# Antibody substitutions against an Eggerthellaceae helix-turn-helix regulator

The starting design is an antibody Fv set against a mostly helical surface of a helix-turn-helix transcriptional regulator from Eggerthellaceae, whose sequence here may cover just one domain. All structures and binding changes described here come from computation, with none measured.

Target: MNGDFKIGLGTAIRMRRAKANLKKEQFALMVGINRLTLRKIESGTANPQLDVLLKIANGLDVPISTLFFEGEALAREFAEKRPFA

Starting design: VH: EVQLVESGGGLVQPGGSLRLSCAASGFDIRYARIDWVRQAPGKGLEWVADVLEVSELVIYNQRFKGRFTLSVDRSKNTLYLQMNSLRAEDTAVYYCARADVASFAFDYWGQGTLVTVSS VL: DIQMTQSPSSLSASVGDRVTITCKASQDVEDDLAWYQQKPGKAPKLLIYSASSLQTGVPSRFSGSGSGTDFTLTISSLQPEDFATYYCQQTLDFPYTFGQGTKVEIK

The two are predicted to dock like this:
């Protein structure tokens, strides 16, 4: 459940960064986090603090609630691919 | 089961227009990433565009410079590729494919639809 | 744009051979690299994602390795159904780009 959300949230961030034509290095510098941290967030393997997510949302010029909504929506599709169901 | 079915290909003259359809079944297109990828006869694969409908995000390969437009009809669970100002070099099989949420790789592909641009 | 270059462009091999195909990216793509198999008249089929992860339903004779700029697809013991064209694809940045393909032919 939490892992699925982190993957969905990371994908939403990665898609919006890509739409803005920002490379990982550029975006990490812009929002004040290191590139490895951004990589882990986008892959869903980090547990970032809220302040980091707020920096990301500001850098993408979207409300954090938009990223969370998209993260939840994408997490639902990822969970439906699991063989458990 | 997940299925993607392309349609709408055919013969069109240079400068013409064509709309391709990608009908999805087995999943809700709103919460998926769906891409168009094309392959000219005897050639390799070329990425065309990506849509994440829930976010209203559409990303185009700039090579096509606004000639191609994606749209989604949620009620029909169908993705469309509108192609305008077609050129001979646009002749290809056009595939729609679903991108995996985590890896971004294309784990499901349709059978493709052939577009031929010729006088 | 990130260019993906495959080697070789084609090869001839016999059933049972070990086959190795390489893919080189023009810049660091981390492990965001996929491999596809395509047979004539068919859509591509995903084999490997994230450089080394085997897609569900793909035989274990297929493996992927590498990271950064240099990647390898290996078929440990070639089977008759493996004669096809193979493509790598980077999934790090848009536009997604594919290698030019490697055709594996029967000897």
């Amino acid at each position: 459940m939490n892992g699925d959300f982190k993957i969905g949230l990371g994908t939403a961030i990665r898609m919006r960064r890509a739409k803005a034509n920002l490379k990982k290095e550029q975006f990490a510098l812009m929002v004040g986090i290191n590139r490895l941290t951004l990589r882990k967030i986008e892959s869903g393997t980090a547990n970032p603090q809220l302040d980091v997510l707020l920096k990301i949302a500001n850098g993408l010029d979207v409300p954090i609630s938009t990223l969370f909504f998209e993260g939840e929506a994408l997490a639902r599709e990822f969970a439906e691919k699991r063989p458990f169901a | 089961e997940v299925q993607l079915v392309e349609s709408g290909g055919g013969l069109v003259q240079p400068g013409g227009s064509l709309r391709l359809s990608c009908a999805a079944s087995g999943f809700d297109i709103r919460y998926a990433r769906i891409d168009w990828v094309r392959q000219a006869p005897g050639k390799g694969l070329e990425w065309v565009a990506d849509v994440l409908e829930v976010s209203e995000l559409v990303i185009y390969n700039q090579r096509f410079k606004g000639r191609f437009t994606l749209s989604v009809d949620r009620s029909k669970n169908t993705l469309y590729l509108q192609m305008n100002s077609l050129r001979a070099e646009d002749t290809a099989v056009y595939y729609c494919a679903r991108a995996d949420v985590a890896s971004f790789a294309f784990d499901y592909w349709g059978q493709g639809t052939l577009v031929t641009v010729s006088s | 744009d990130i260019q993906m270059t495959q080697s070789p462009s084609s090869l001839s091999a016999s059933v049972g051979d070990r086959v190795t195909i390489t893919c080189k990216a023009s810049q660091d793509v981390e492990d965001d690299l996929a491999w596809y198999q395509q047979k004539p008249g068919k859509a591509p089929k995903l084999l490997i994602y994230s450089a080394s992860s085997l897609q569900t339903g793909v035989p274990s004779r297929f493996s992927g390795s590498g990271s950064g700029t240099d990647f390898t697809l290996t078929i440990s013991s070639l089977q008759p159904e493996d004669f096809a064209t193979y493509y790598c694809q980077q999934t790090l940045d848009f536009p997604y780009t594919f290698g030019q393909g490697t055709k594996v032919e029967i000897k």

Numbering is sequential along each chain. The heavy chain's binding loops (CDRs) lie across the target's helices, around Thr11, Met15, Lys19 and Leu74. Acidic light-chain residues face the target's basic Arg14, Lys23, Lys24, Arg35 and Arg39.

Each variant is compared with the parent sequence, the best design so far. Its substitutions carry forward only if it becomes the parent.

## Light aspartate 93 to serine

Asp93, in CDR-L3, forms salt bridges with target Arg17 and Lys23. What happens without its charge?

The variant is predicted to bind worse. Ser93 makes no lasting contact, probably because a short, neutral side chain cannot replace the attraction to these basic residues.

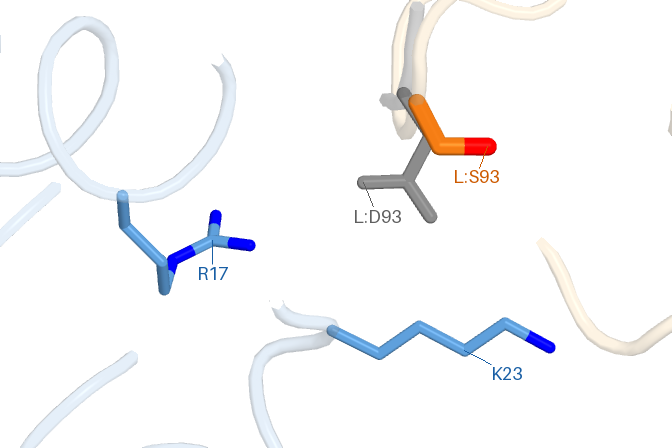
Light aspartate 93 to serine near target Arg17 and Lys23, with the old side chain gray, the new one orange and target residues blue. Each close-up shows one of several predicted models, with close polar atoms joined by dashes; the text goes by what most predictions agree on, which may be fewer bonds.

## Heavy leucine 57 to alanine, light aspartate 93 to serine

Leu57, in CDR-H2, rests against target Met15, Arg16 and Lys19. What if it shrinks while Asp93 gives up its salt-bridging charge?

Computed binding goes down sharply. Ala57 only grazes Met15 and Lys19, and Ser93 again finds no partner. The drop exceeds that of Ser93 alone, suggesting that alanine leaves too little nonpolar surface here.

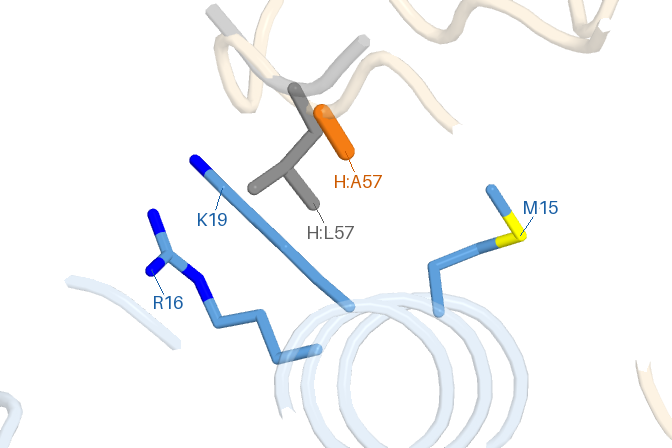
Heavy leucine 57 to alanine near target Met15, Arg16 and Lys19.

## Heavy tyrosine 31 to phenylalanine, heavy leucine 57 to aspartate, light leucine 92 to glutamine

Tyr31, in CDR-H1, lies against target Ala73 and Glu77, Leu57 covers Met15, Arg16 and Lys19, and Leu92 brushes Arg14 and Lys24. How does this combination fare?

It is predicted to bind far worse, and the antibody cannot be placed reliably. Burying a charge at heavy 57 is a plausible cause, though this variant cannot separate the substitutions.

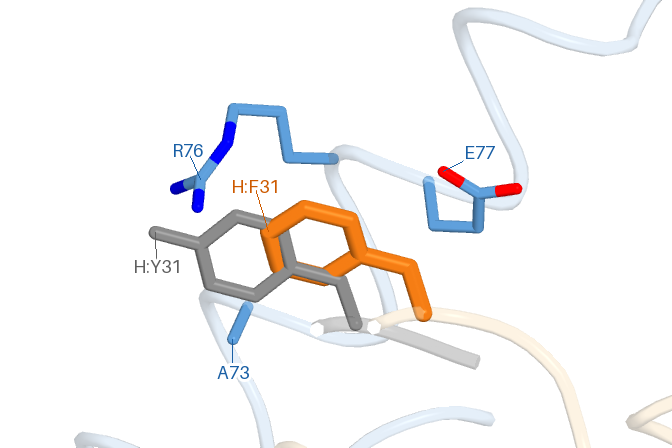
Heavy tyrosine 31 to phenylalanine near target Ala73, Arg76 and Glu77.

## Heavy aspartate 100 to asparagine, heavy phenylalanine 104 to tyrosine, light leucine 92 to methionine

In CDR-H3, Asp100 pairs with target Lys81 and Phe104 sits against Thr11, Arg14 and Met15. Light Leu92 skims Arg14 and Lys24. What do these conservative substitutions do?

Computed binding stays about level. Tyr104 keeps Thr11 and Arg14, while Met92 makes only glancing contacts. Both Asn100 and heavy Asp107 lack the earlier salt bridges to Lys81, so those seem dispensable.

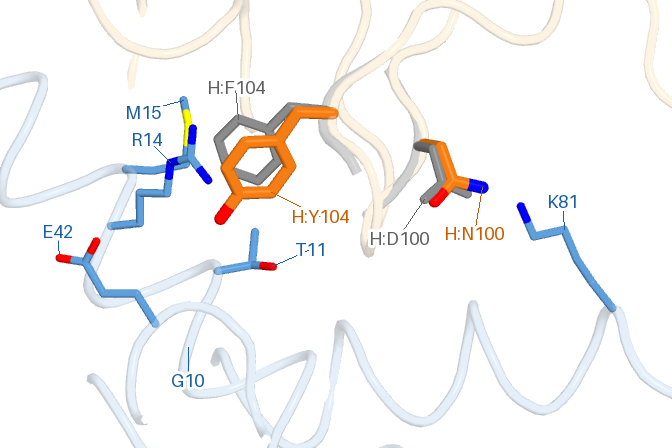
Heavy phenylalanine 104 to tyrosine and aspartate 100 to asparagine, with target residues including Thr11, Arg14, Met15 and Lys81.

## Heavy phenylalanine 104 to tryptophan

What does a larger ring do where Phe104 meets target Thr11, Arg14 and Met15?

Predicted binding hardly changes. Trp104 touches the same residues, so the site apparently accommodates extra bulk without rewarding it.

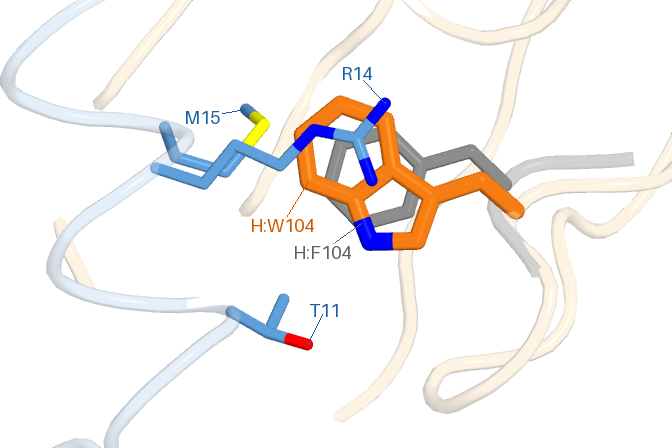
Heavy phenylalanine 104 to tryptophan near target Thr11, Arg14 and Met15.

## Light threonine 91 to valine

Thr91, in CDR-L3, has a backbone hydrogen bond with target Arg14. What if a methyl replaces its hydroxyl?

The substitution is predicted to strengthen binding, and this variant becomes the parent sequence. Val91 keeps the same bond, so the contacts do not explain the gain. A nonpolar group of similar shape may seat the loop better.

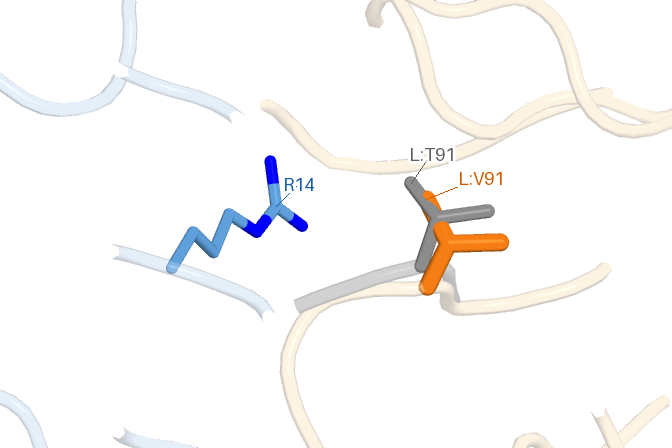
Light threonine 91 to valine near target Arg14.

## Heavy valine 101 to leucine, light leucine 92 to asparagine

Val101, in CDR-H3, touches target Thr11 and Leu74 and has a backbone hydrogen bond with Thr11. Leu92 grazes Arg14 and Lys24. How do the substitutions fare together?

Computed binding is essentially unchanged. Leu101 keeps the bond and Leu74, trading its packing against Thr11 for Phe78, while Asn92 stays peripheral. The exchanges may roughly cancel.

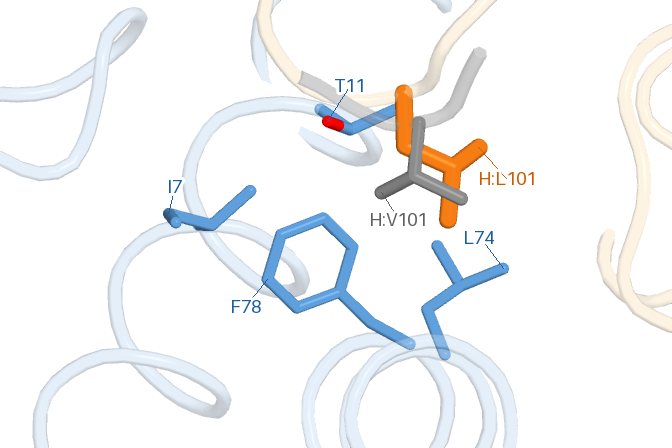
Heavy valine 101 to leucine near target Ile7, Thr11, Leu74 and Phe78.

## Heavy arginine 33 to valine, light aspartate 93 to serine

Arg33, in CDR-H1, leans on target Met15, while Asp93 now only brushes Lys23. What follows when both become short and neutral?

The variant is predicted to bind worse. Val33 scarcely reaches Thr11 and Met15, Ser93 has no stable contact, and light Asp32 loses its salt bridge to target Arg14. Ser93 was unfavorable earlier, so Val33's share is uncertain.

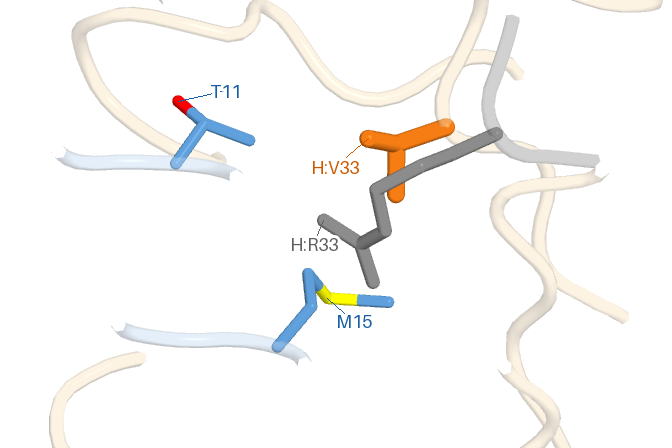
Heavy arginine 33 to valine near target Thr11 and Met15.

## Heavy arginine 33 to tyrosine, heavy serine 55 to histidine

Arg33 touches target Met15. Ser55, in CDR-H2, hydrogen-bonds to Glu70 and has a backbone bond with Arg16. What do rings do at these positions?

They are predicted to weaken binding greatly, and no trustworthy arrangement of the complex emerges. Either ring might crowd the interface, but there are no reliable contacts to confirm that.

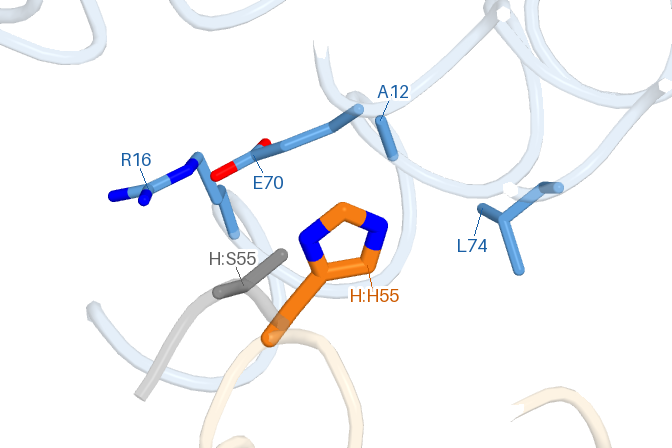
Heavy serine 55 to histidine near target Ala12, Arg16, Glu70 and Leu74.

## Heavy tyrosine 31 to methionine, heavy phenylalanine 104 to glutamate, light glutamate 30 to glutamine

Tyr31 meets target Ala73, and Phe104 meets Thr11, Arg14 and Met15. Glu30, in CDR-L1, forms salt bridges with Lys24, Arg35 and Arg39. How does the interface respond?

Computed binding goes down steeply. Met31 makes only faint contacts, Glu104 pairs with Arg14 but leaves Thr11 and Met15, and Gln30 holds only Arg39. The new salt bridge seemingly cannot offset the losses, though no single substitution can be blamed.

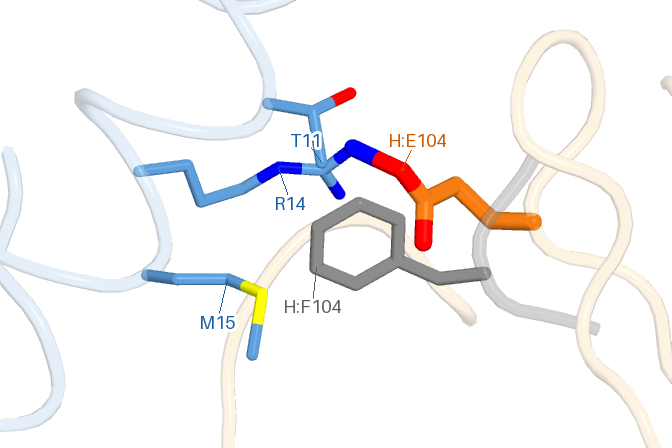
Heavy phenylalanine 104 to glutamate near target Thr11, Arg14 and Met15.

## Heavy phenylalanine 106 to leucine

Phe106, in CDR-H3, has no persistent contact with the target. Does replacing it matter?

The variant is predicted to bind worse. Leu106 does not engage the target either, but light Phe94 loses target Met15. The effect is probably indirect, perhaps through weaker support for the loops.

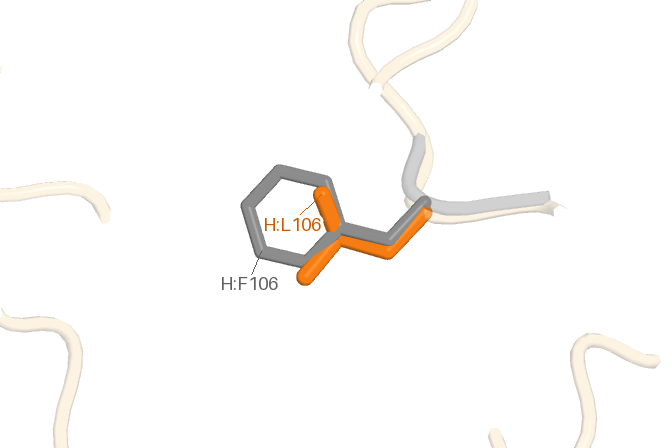
Heavy phenylalanine 106 to leucine, with no target residue close enough to draw.

## Heavy leucine 57 to aspartate

Leu57 lies against target Met15, Arg16 and Lys19. How does aspartate fare here on its own?

It is predicted to weaken binding severely, leaving the antibody's placement uncertain. Despite their positive tips, Arg16 and Lys19 have hydrocarbon stems, which together with Met15 probably favor a nonpolar partner.

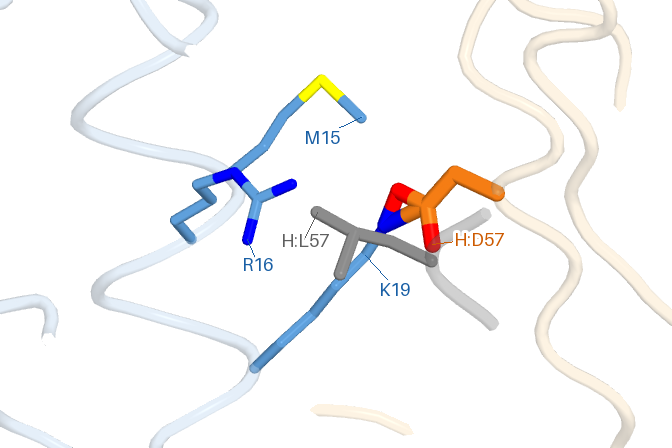
Heavy leucine 57 to aspartate near target Met15, Arg16 and Lys19.

## Heavy aspartate 28 to serine, heavy serine 55 to glycine, light phenylalanine 94 to tyrosine

Asp28, in CDR-H1, has no regular target partner, Ser55 bonds with target Arg16 and Glu70, and Phe94, in CDR-L3, rests on Met15 and Ala18. What is their combined effect when substituted?

Computed binding goes down. Ser28 stays unengaged, Gly55 loses Glu70, and Tyr94 exchanges its packing for a backbone hydrogen bond with Lys23. Either loss could contribute.

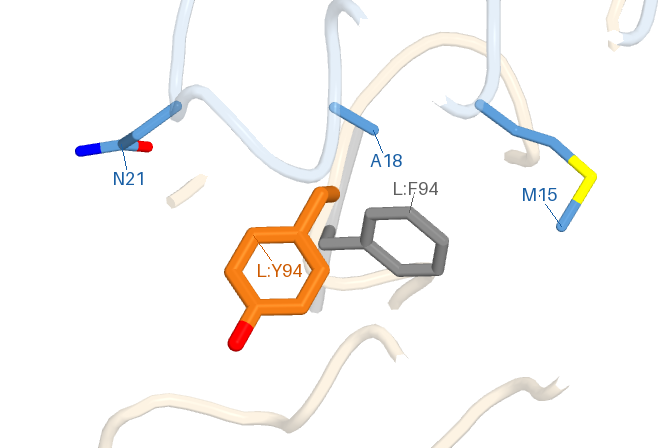
Light phenylalanine 94 to tyrosine near target Met15, Ala18 and Asn21.

## Heavy valine 101 to glutamine

Val101 nestles against target Thr11 and Leu74. How does a longer, polar side chain fare?

The variant is predicted to bind much worse. Gln101 keeps Leu74 and the backbone bond but no longer packs against Thr11, and heavy Phe104 loses target Met15. Since leucine was tolerated, polarity is a likelier problem than length.

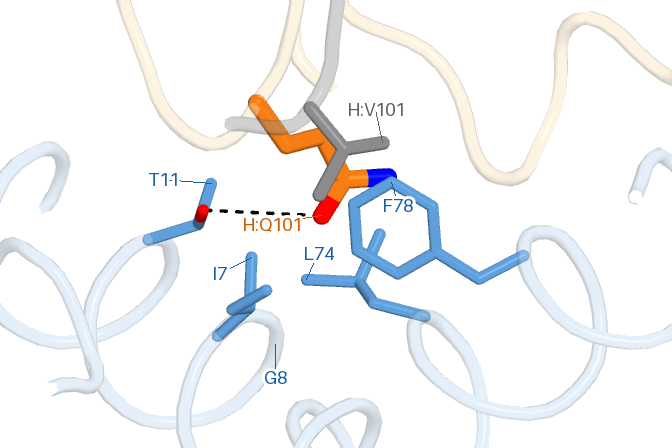
Heavy valine 101 to glutamine near target Ile7, Thr11, Leu74 and Phe78.

## Heavy leucine 57 to valine, light leucine 92 to asparagine, light tyrosine 96 to phenylalanine

Leu57 covers target Met15, Arg16 and Lys19. In CDR-L3, Leu92 skims Arg14 and Lys24, and Tyr96 has no steady contact. What does this set do?

Computed binding goes up, making this the parent sequence. Val57 retains leucine's partners, apparently supplying the nonpolar bulk that alanine lacks. Asn92 and Phe96 add no contacts, and the source of the gain is unclear.

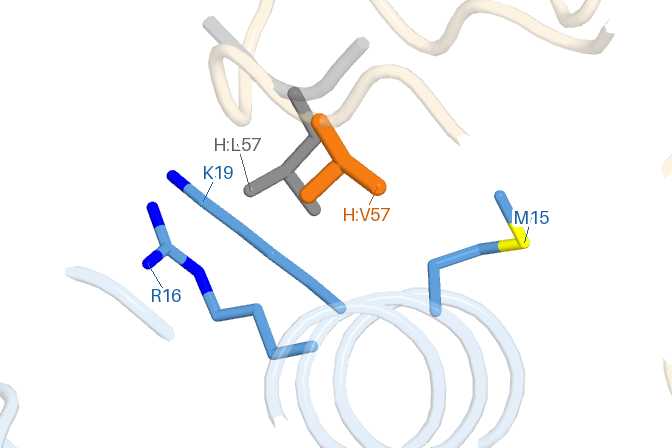
Heavy leucine 57 to valine near target Met15, Arg16 and Lys19.

## Heavy valine 101 to leucine, light phenylalanine 94 to histidine

Val101 now touches target Thr11, Leu74 and Phe78, and Phe94 touches Met15 and Ala18. What happens when both change?

The pair is predicted to strengthen binding and is carried into the parent sequence. Leu101 holds Leu74, Phe78 and the Thr11 backbone bond, while His94 keeps only Ala18. Heavy Gly26 and Asp28 gain backbone hydrogen bonds with target Lys81 and Glu77, respectively. A small repositioning may help, but neither substitution can be credited alone.

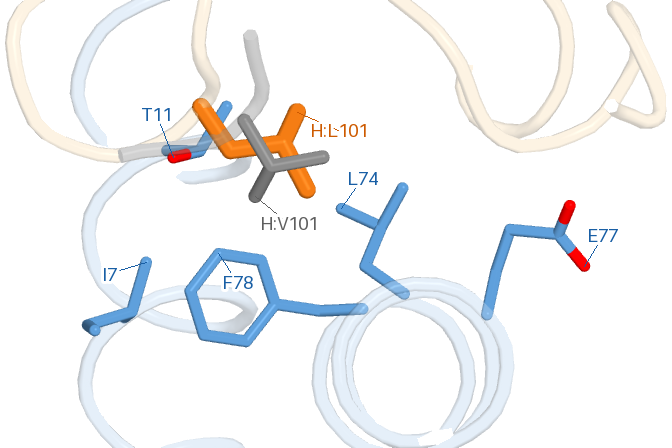
Heavy valine 101 to leucine near target Thr11, Leu74, Glu77 and Phe78.

## Heavy phenylalanine 104 to valine

Phe104 still lies against target Thr11, Arg14 and Met15. What if the ring goes?

Predicted binding remains about the same, and the parent sequence stands. Val104 merely grazes Arg14, but heavy Leu52 and Ile59 pick up target Thr11 and Met15, which may compensate.

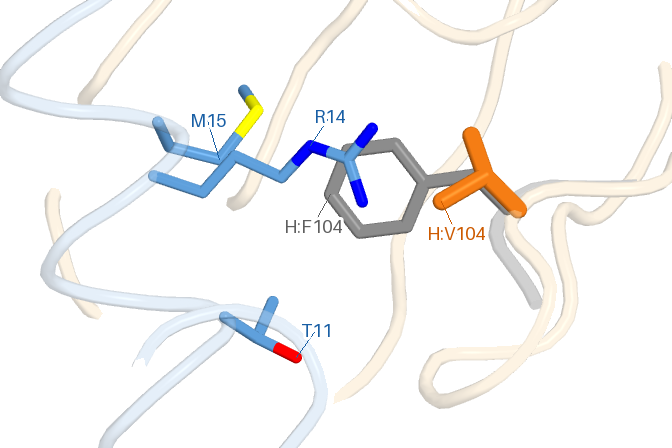
Heavy phenylalanine 104 to valine near target Thr11, Arg14 and Met15.

## The resulting design

The best design carries heavy Val57 and Leu101 with light Val91, Asn92, His94 and Phe96. It is predicted to bind far better than the starting design, and its interface is modelled with confidence.

Final design: VH: EVQLVESGGGLVQPGGSLRLSCAASGFDIRYARIDWVRQAPGKGLEWVADVLEVSEVVIYNQRFKGRFTLSVDRSKNTLYLQMNSLRAEDTAVYYCARADLASFAFDYWGQGTLVTVSS VL: DIQMTQSPSSLSASVGDRVTITCKASQDVEDDLAWYQQKPGKAPKLLIYSASSLQTGVPSRFSGSGSGTDFTLTISSLQPEDFATYYCQQVNDHPFTFGQGTKVEIK

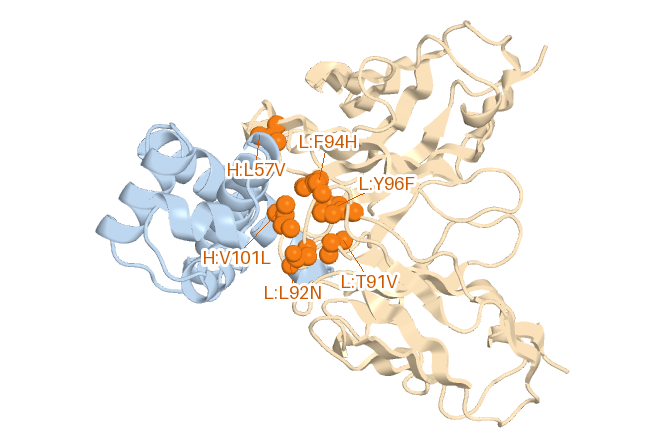
The final complex, with the target pale blue, the binder pale orange and side chains that differ from the start as orange spheres.

## What does this target want from a binder?

The predictions favor a nonpolar heavy-chain core: valine or leucine at 57 against target Met15, Arg16 and Lys19, and at 101 against Leu74 and Phe78. Heavy 104 accepts uncharged side chains from valine to tryptophan, while heavy 106 prefers phenylalanine to leucine despite making no steady contact.

In the light chain, they favor valine at 91 and aspartate at 93, near target Lys23. Acidic residues at light 30 to 32 complement the target's basic patch around Lys24 and Arg39, although none was tested alone.

The clearest things to avoid are aspartate at heavy 57, glutamine at heavy 101 and serine at light 93. Alanine at heavy 57, glutamate at heavy 104 and rings at heavy 33 and 55 also look unfavorable, but only on the evidence of combined substitutions.